# Nanobody mutations against a Chlorella DUF4219 protein

The target was a DUF4219 domain-containing protein from Chlorella variabilis.

Target sequence: MTTDGTSGISVERLDWNNYPAWAANMKFFLTTKKCWHMVIHTEPAANAEDRKADELALSYIGLCVKPVHQPTILRCTTSNQAWTTLQETFAAKTFARKLQLRRDLNSLKMC

Starting nanobody, numbered sequentially along the chain: QVQLVESGGGSAQPGGSLRLSCAVSGSIFNLYSMGWFRQAPGKQRELVARIYKEEGYINYADSVKGRFTISRDNGWNTVYLQSNSLKPEDSAVYYCNVSLAIGPYGGLRNYWGQGTQVTVSS

Here is the predicted structure of the unmutated complex.
Amino acid sequence: MTTDGTSGISVERLDWNNYPAWAANMKFFLTTKKCWHMVIHTEPAANAEDRKADELALSYIGLCVKPVHQPTILRCTTSNQAWTTLQETFAAKTFARKLQLRRDLNSLKMC
Amino acid sequence: QVQLVESGGGSAQPGGSLRLSCAVSGSIFNLYSMGWFRQAPGKQRELVARIYKEEGYINYADSVKGRFTISRDNGWNTVYLQSNSLKPEDSAVYYCNVSLAIGPYGGLRNYWGQGTQVTVSS
């Protein structure tokens, strides 16, 4: 029994074949939870609200990857570290597939 | 490219005020945020205040809340830091920062000014 952590927003868990869609959806989701700013910036949290936002973002990221990838997130101490690590790990291996998926989605006009 | 020029630094007495300005030139179509950082000798650079364009969110360091106010003009060509109730601990080089969003996956390009010294006498 697993569900993503999104309230009414479906984010498929990250695996090798879905990084571009996953990253876009996670960015939108983390923006709605007001913690995207901690993911994208590298400086330490400047206040207690940002510390909580960073912890929340890291938790959401960890809940939205397939279990085989969770150990990578558990080694991270900040959401920026987690995001950057996942980008480096998954983006290079899926570049050609990302281009193909965009062509497929555009030709099908699925909304 | 984006160029940043700070002004308004200088000396102040404890309890005094300074208004920092940062003039921003160049293309900022993809602007994400503008802000102020500071660095005292022997310390790491730290965020002071930041304003986010689309979210409208304003973020202050705990050490300056209630004393400092970040603002900008309507065109985002100038960002300000009104620094009131200054303390000796506020003495530092203050840097303006602009962050532009790059690509669809959370990349940023950061631009920094040359810095302006703020000195609050002890």

All structures here were computed, and every binding outcome was judged from those models rather than measured.

## S33→K

With S33→K in the binder's CDR1, predicted binding was much weaker. The serine had only grazed target H41, and the lysine variant could not be docked with confidence. A long, charged side chain may not have fitted there. The starting design remained the incumbent.

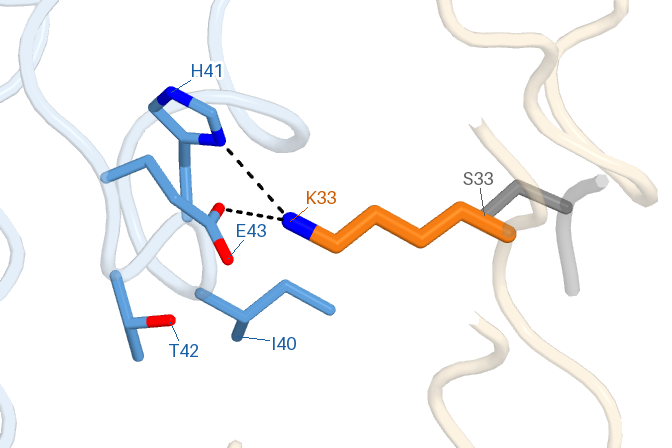
S33→K near target I40, H41, T42 and E43, with the old side chain in gray, the new in orange and target residues in blue. Throughout, dashed lines are the polar contacts of just the one model drawn; some don't hold up in repeat predictions, and the text doesn't count them.

## Y57→P

Y57→P in CDR2 left predicted binding essentially unchanged and was not kept. Proline lay against target H37 as tyrosine had, and binder Y52 gained a hydrogen bond to target H41. An aromatic ring seemed dispensable at position 57.

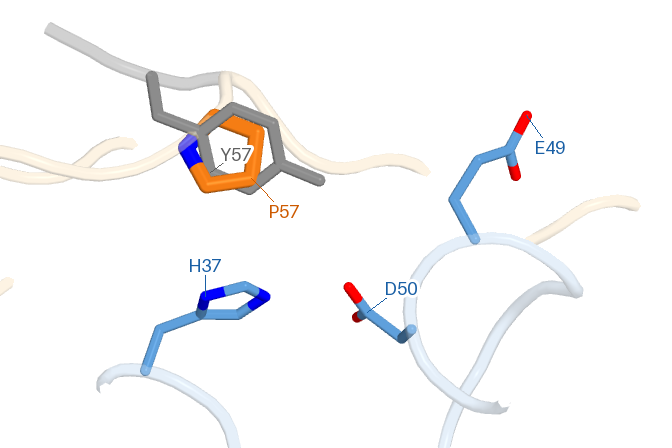
Y57→P with target H37, E49 and D50.

## L108→P

The CDR3 mutation L108→P was predicted to bind far worse and was dropped. Leucine had packed against target I40 and H41, whereas proline gave no reliable complex. Its short ring may have lost that nonpolar contact or distorted the loop.

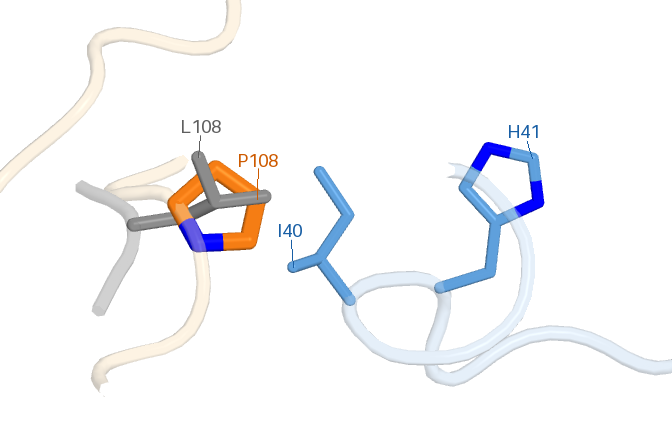
L108→P with target I40 and H41.

## N59→S + A101→D

Predicted binding improved with N59→S + A101→D, and this candidate became the incumbent. In CDR2, serine preserved asparagine's hydrogen bonds to target N47 and D50. In CDR3, alanine had lacked a steady partner, but aspartate formed a salt bridge with target K27. Binder Y57 also gained a hydrogen bond to target D50, while binder Y32 left target W36. The new charge pair was a plausible cause, though neither mutation was tested alone.

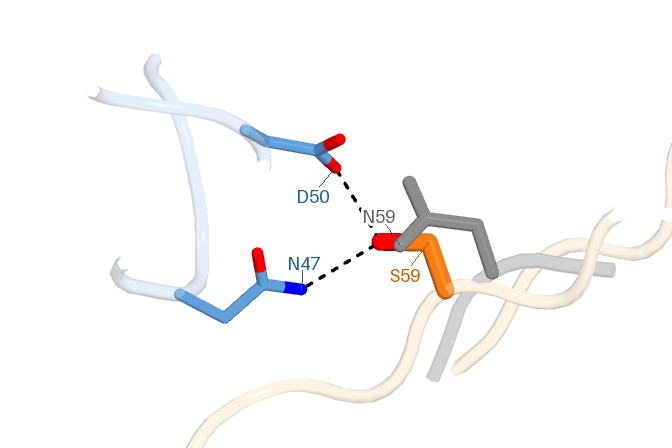
N59→S with target N47 and D50.

## Y32→E + Y105→E

Y32→E + Y105→E reduced predicted binding, so the incumbent stood. In CDR1, Y32 had rested on target I40 and H41; glutamate instead formed a salt bridge with target K27 and a hydrogen bond to W36. In CDR3, position 105 traded packing on target P20, A23 and A24 for a backbone hydrogen bond to Q87.

The binder shifted, its R45 replacing its R50 as the partner of target E43, and binder D62 lost a salt bridge to target R51. The new polar contacts apparently could not repay the lost packing.

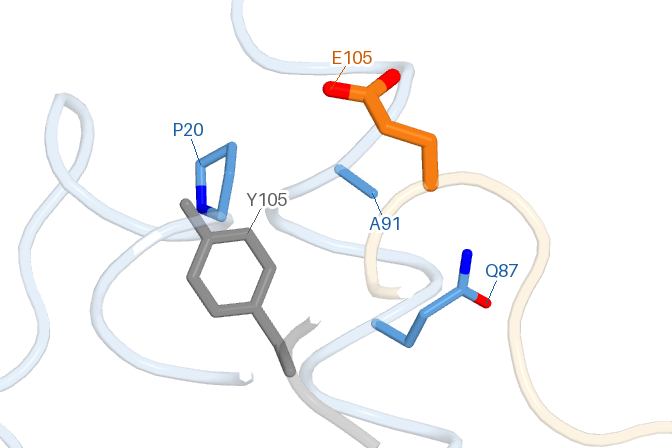
Y105→E with target P20, Q87 and A91, the old binder superimposed on the new pose.

## S59→N + G106→Y + G107→R

This candidate, S59→N + G106→Y + G107→R, was predicted to bind worse and was set aside. Asparagine bonded to target D50 but not N47. The two CDR3 glycines had scarcely met the target; now Y106 covered target A23, A24, K27 and W36, and R107 hydrogen-bonded to Q87. However, binder D101 lost its salt bridge to target K27, perhaps because the tyrosine crowded that lysine.

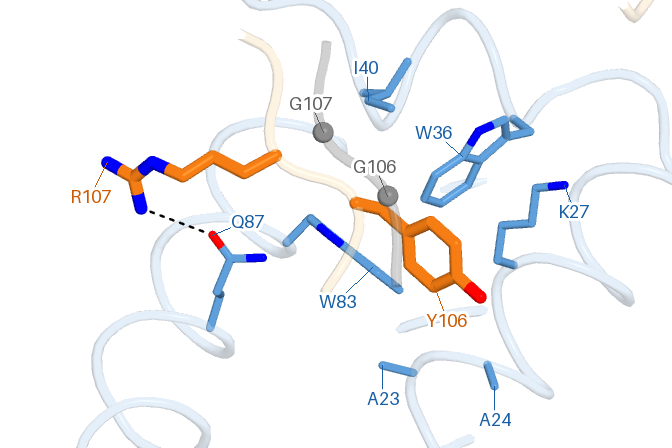
G106→Y and G107→R with target A23, A24, K27, W36, I40, W83 and Q87.

## S33→H

Predicted binding was weaker with S33→H, which was discarded. Histidine packed on target H41, which serine had only brushed, but neighboring binder Y32 lost its own contact there. As with lysine, the result suggested little spare room at this CDR1 position.

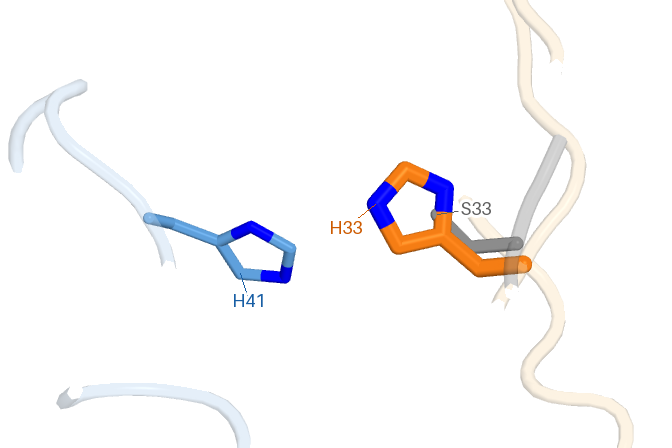
S33→H with target H41.

## Y52→F

Y52→F in CDR2 made no clear difference to predicted binding, and the incumbent stayed. Both rings packed on target H37 and H41, so the hydroxyl seemed to add little. Binder Y32 regained target W36, while binder R50 lost its hydrogen bond to target H41 and binder D62 its salt bridge to target R51.

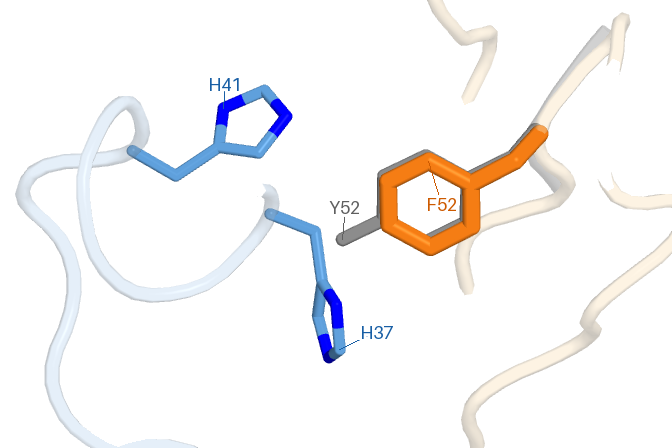
Y52→F with target H37 and H41.

## Y52→H

Y52→H was predicted to bind better and became the incumbent. Histidine still lay against target H37 but hydrogen-bonded to H41, where tyrosine had packed. Binder Y32 also recovered its contact with target W36. Since tyrosine had made a similar bond in the Y57→P candidate without evident benefit, the smaller ring's fit may have mattered too.

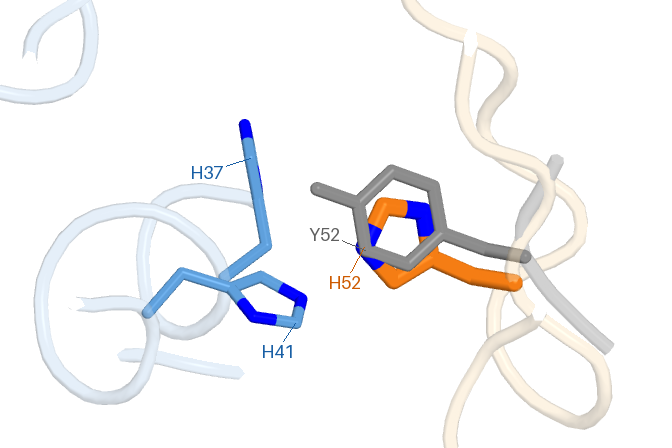
Y52→H with target H37 and H41.

## Y32→F + R50→E + L108→W

Predicted binding fell sharply with Y32→F + R50→E + L108→W, and the candidate was rejected. The models settled on no dependable pose. All three original residues had touched target H41, and R50 in CDR2 had also formed a salt bridge with target E43. Glutamate could have repelled that acid and tryptophan could have crowded target I40, but the effects were inseparable.

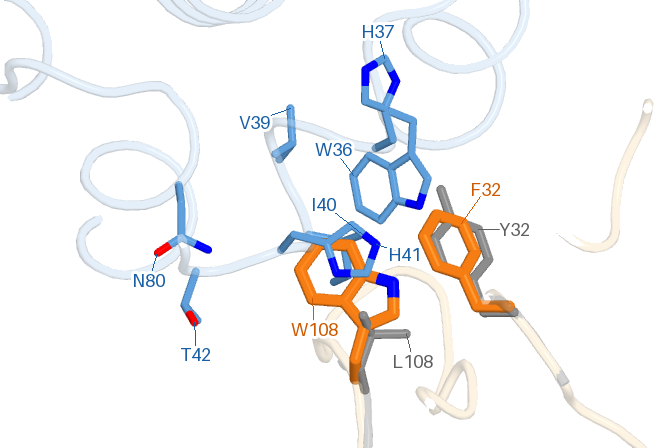
Y32→F and L108→W, overlaid on the earlier design's pose, with target W36, H37, V39, I40, H41, T42 and N80.

## E55→G + L108→N

With E55→G + L108→N, predicted binding was reduced, leaving the incumbent in place. E55 in CDR2 had skimmed target T31, W36 and H37, and glycine made no lasting contact. Asparagine at 108 reached target I40 but no longer H41. Binder H52 also lost its hydrogen bond to target H41, and binder K65 a salt bridge to target E49. A polar amide was probably a poor substitute for leucine on this patch.

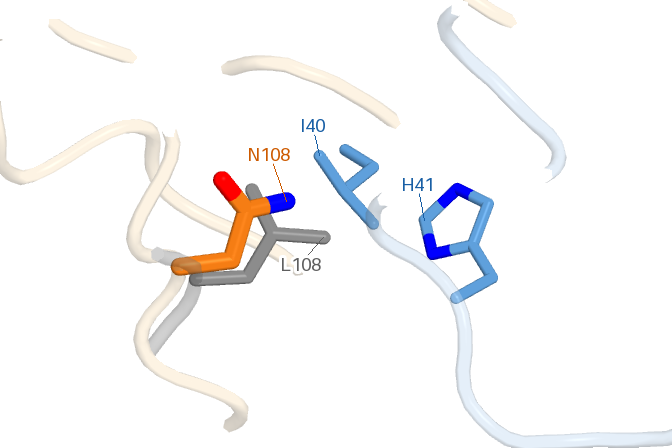
L108→N with target I40 and H41.

## Y57→I + S99→A + G107→R

Y57→I + S99→A + G107→R gave stronger predicted binding, and all three were carried forward. Isoleucine gave up tyrosine's contacts with target D50, kept H37 and added K34, whose long hydrocarbon stem can suit a nonpolar neighbor. In CDR3, A99 lost serine's faint contact with target H41, and R107, like glycine, only grazed I40. Binder Y105 gained packing on target Y19. Position 57 showed the clearest contact change, but no variant isolated its contribution.

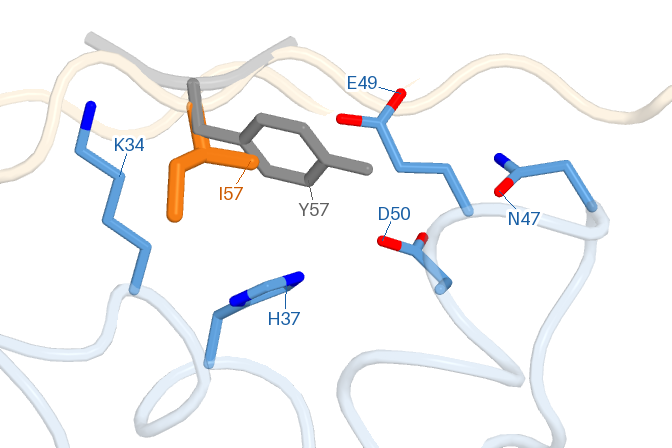
Y57→I with target K34, H37, N47, E49 and D50.

## S33→L + R50→Q + I57→L

The combination S33→L + R50→Q + I57→L was predicted to bind much worse and was abandoned. No convincing complex emerged. Neutral glutamine could not replace arginine's salt bridge to target E43, and leucine added bulk at 33, where larger residues had already fared poorly. Either might have explained the loss, and leucine's fit against target K34 and H37 at 57 remained unknown.

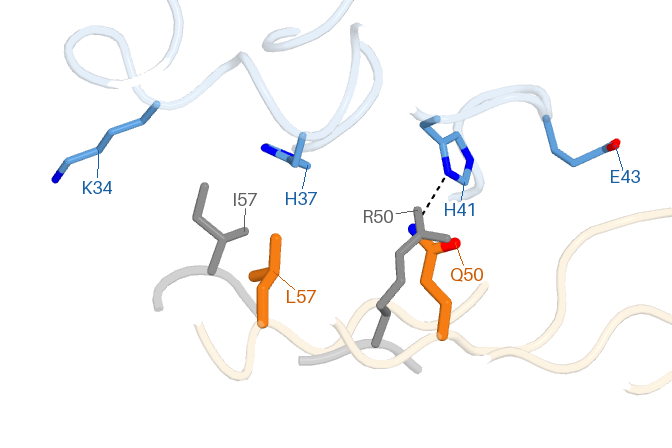
R50→Q and I57→L with target K34, H37, H41 and E43.

## Y105→L

Predicted binding held about level with Y105→L, so tyrosine was retained. Leucine lost contact with target A23 but kept the packing on Y19 and P20 and the backbone hydrogen bonds to W83 and Q87. A nonaromatic hydrophobic side chain appeared sufficient here.

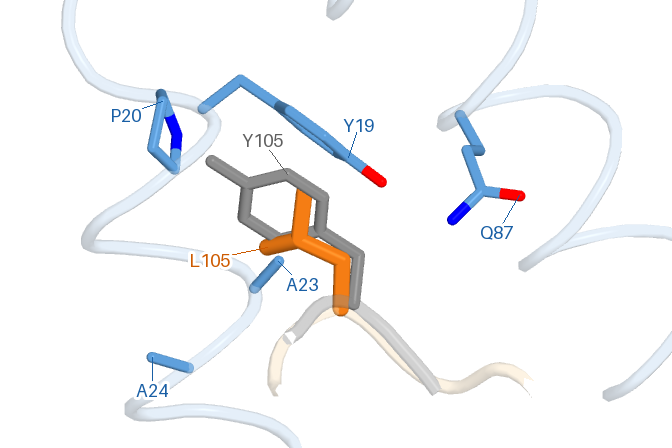
Y105→L with target Y19, P20, A23, A24 and Q87.

## H52→N + I57→K

H52→N + I57→K weakened predicted binding and was not adopted. Asparagine barely reached target H37 and H41, losing histidine's packing and hydrogen bond. Lysine kept target H37 and exchanged K34 for salt bridges with E49 and D50. Binder S33 gained a hydrogen bond to target H41, but binder D101 parted from target K27. The new charge pairs, possibly exposed to water, seemed not to offset the losses.

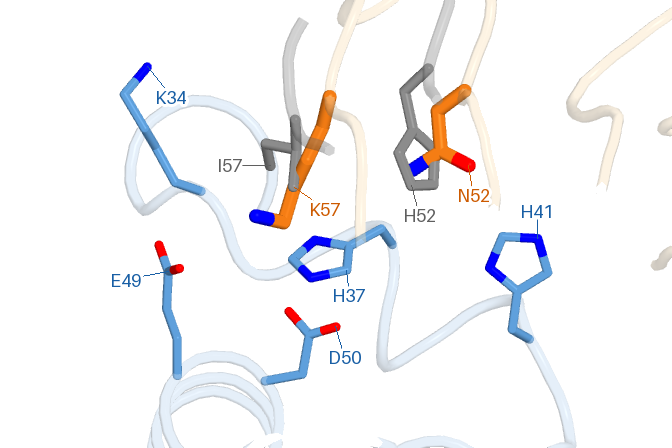
H52→N and I57→K with target K34, H37, H41, E49 and D50.

## R50→G

For R50→G, predicted binding was far weaker, and the incumbent was kept. Glycine removed the packing and hydrogen bond with target H41 and the salt bridge with E43, and no trustworthy pose remained. This single mutation supported reading the arginine as an anchor.

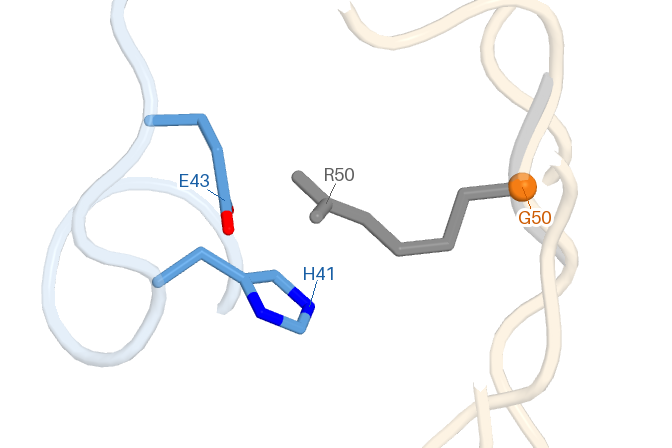
R50→G, overlaid on the earlier design's pose, with target H41 and E43.

## H52→Y + E55→T + Y105→F

The candidate H52→Y + E55→T + Y105→F was predicted to bind far worse and was dropped. Tyrosine packed on target H37 and H41 without histidine's hydrogen bond, and threonine lost glutamate's packing on target T31. Phenylalanine preserved the contacts of position 105. These modest changes did not explain so large a decline.

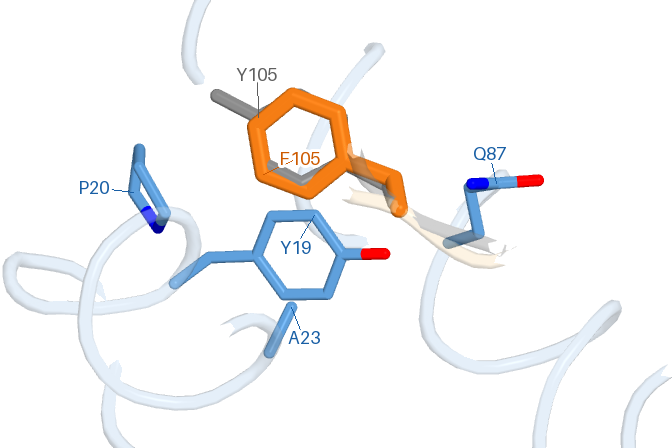
Y105→F with target Y19, P20, A23 and Q87.

## H52→Y + E55→D + I57→Y

Predicted binding declined with H52→Y + E55→D + I57→Y, and the incumbent remained. Y52 packed on both target histidines and kept the hydrogen bond to H41, while the shorter aspartate no longer reached target T31. Y57 exchanged packing on target K34 for a hydrogen bond to D50, and binder S59 bonded to target N47. The additional hydrogen bonds apparently did not compensate, although no single mutation could be blamed.

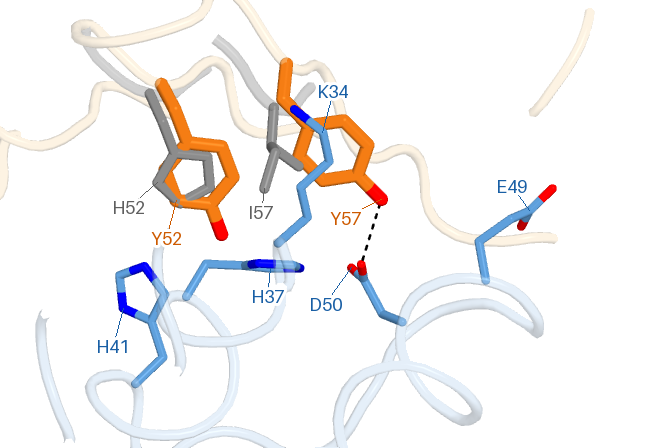
H52→Y and I57→Y with target K34, H37, H41, E49 and D50.

## The resulting design and the target's preferences

The best design carried Y52→H + Y57→I + N59→S + S99→A + A101→D + G107→R. It was predicted to bind far better than the starting nanobody, with a confidently modelled interface.

Final sequence: QVQLVESGGGSAQPGGSLRLSCAVSGSIFNLYSMGWFRQAPGKQRELVARIHKEEGIISYADSVKGRFTISRDNGWNTVYLQSNSLKPEDSAVYYCNVALDIGPYGRLRNYWGQGTQVTVSS

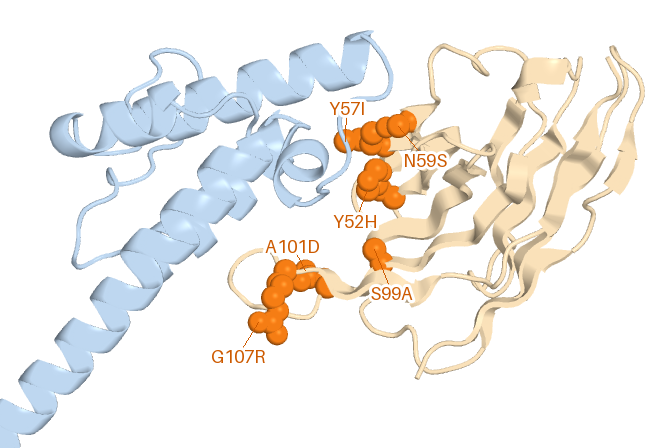
The whole final complex, with the target pale blue, the binder pale orange and side chains that differ from the start as orange spheres.

The predictions favored a binder built around target H37, I40, H41 and E43. That meant arginine at binder position 50 to engage target H41 and E43, histidine at 52 against the two target histidines, and Y32 and L108 packing on target I40 and H41. Binder position 33 fared best as a small serine.

Around that core, the models favored a hydrophobic residue at 105, tyrosine or leucine, against target Y19 and P20. Binder D101 paired with target K27, I57 against target K34 and H37, and E55 beside target T31 also belonged to the best design, though their individual contributions were unresolved. Binder S59 bonded to target D50, and framework residues F37, L47, Y60 and D62 met target E43, A46, N47 and R51.

The predictions argued against removing binder R50, enlarging position 33 or placing proline at 108. They also disfavored combinations that traded packing for charged or polar contacts, or that separated binder D101 from target K27.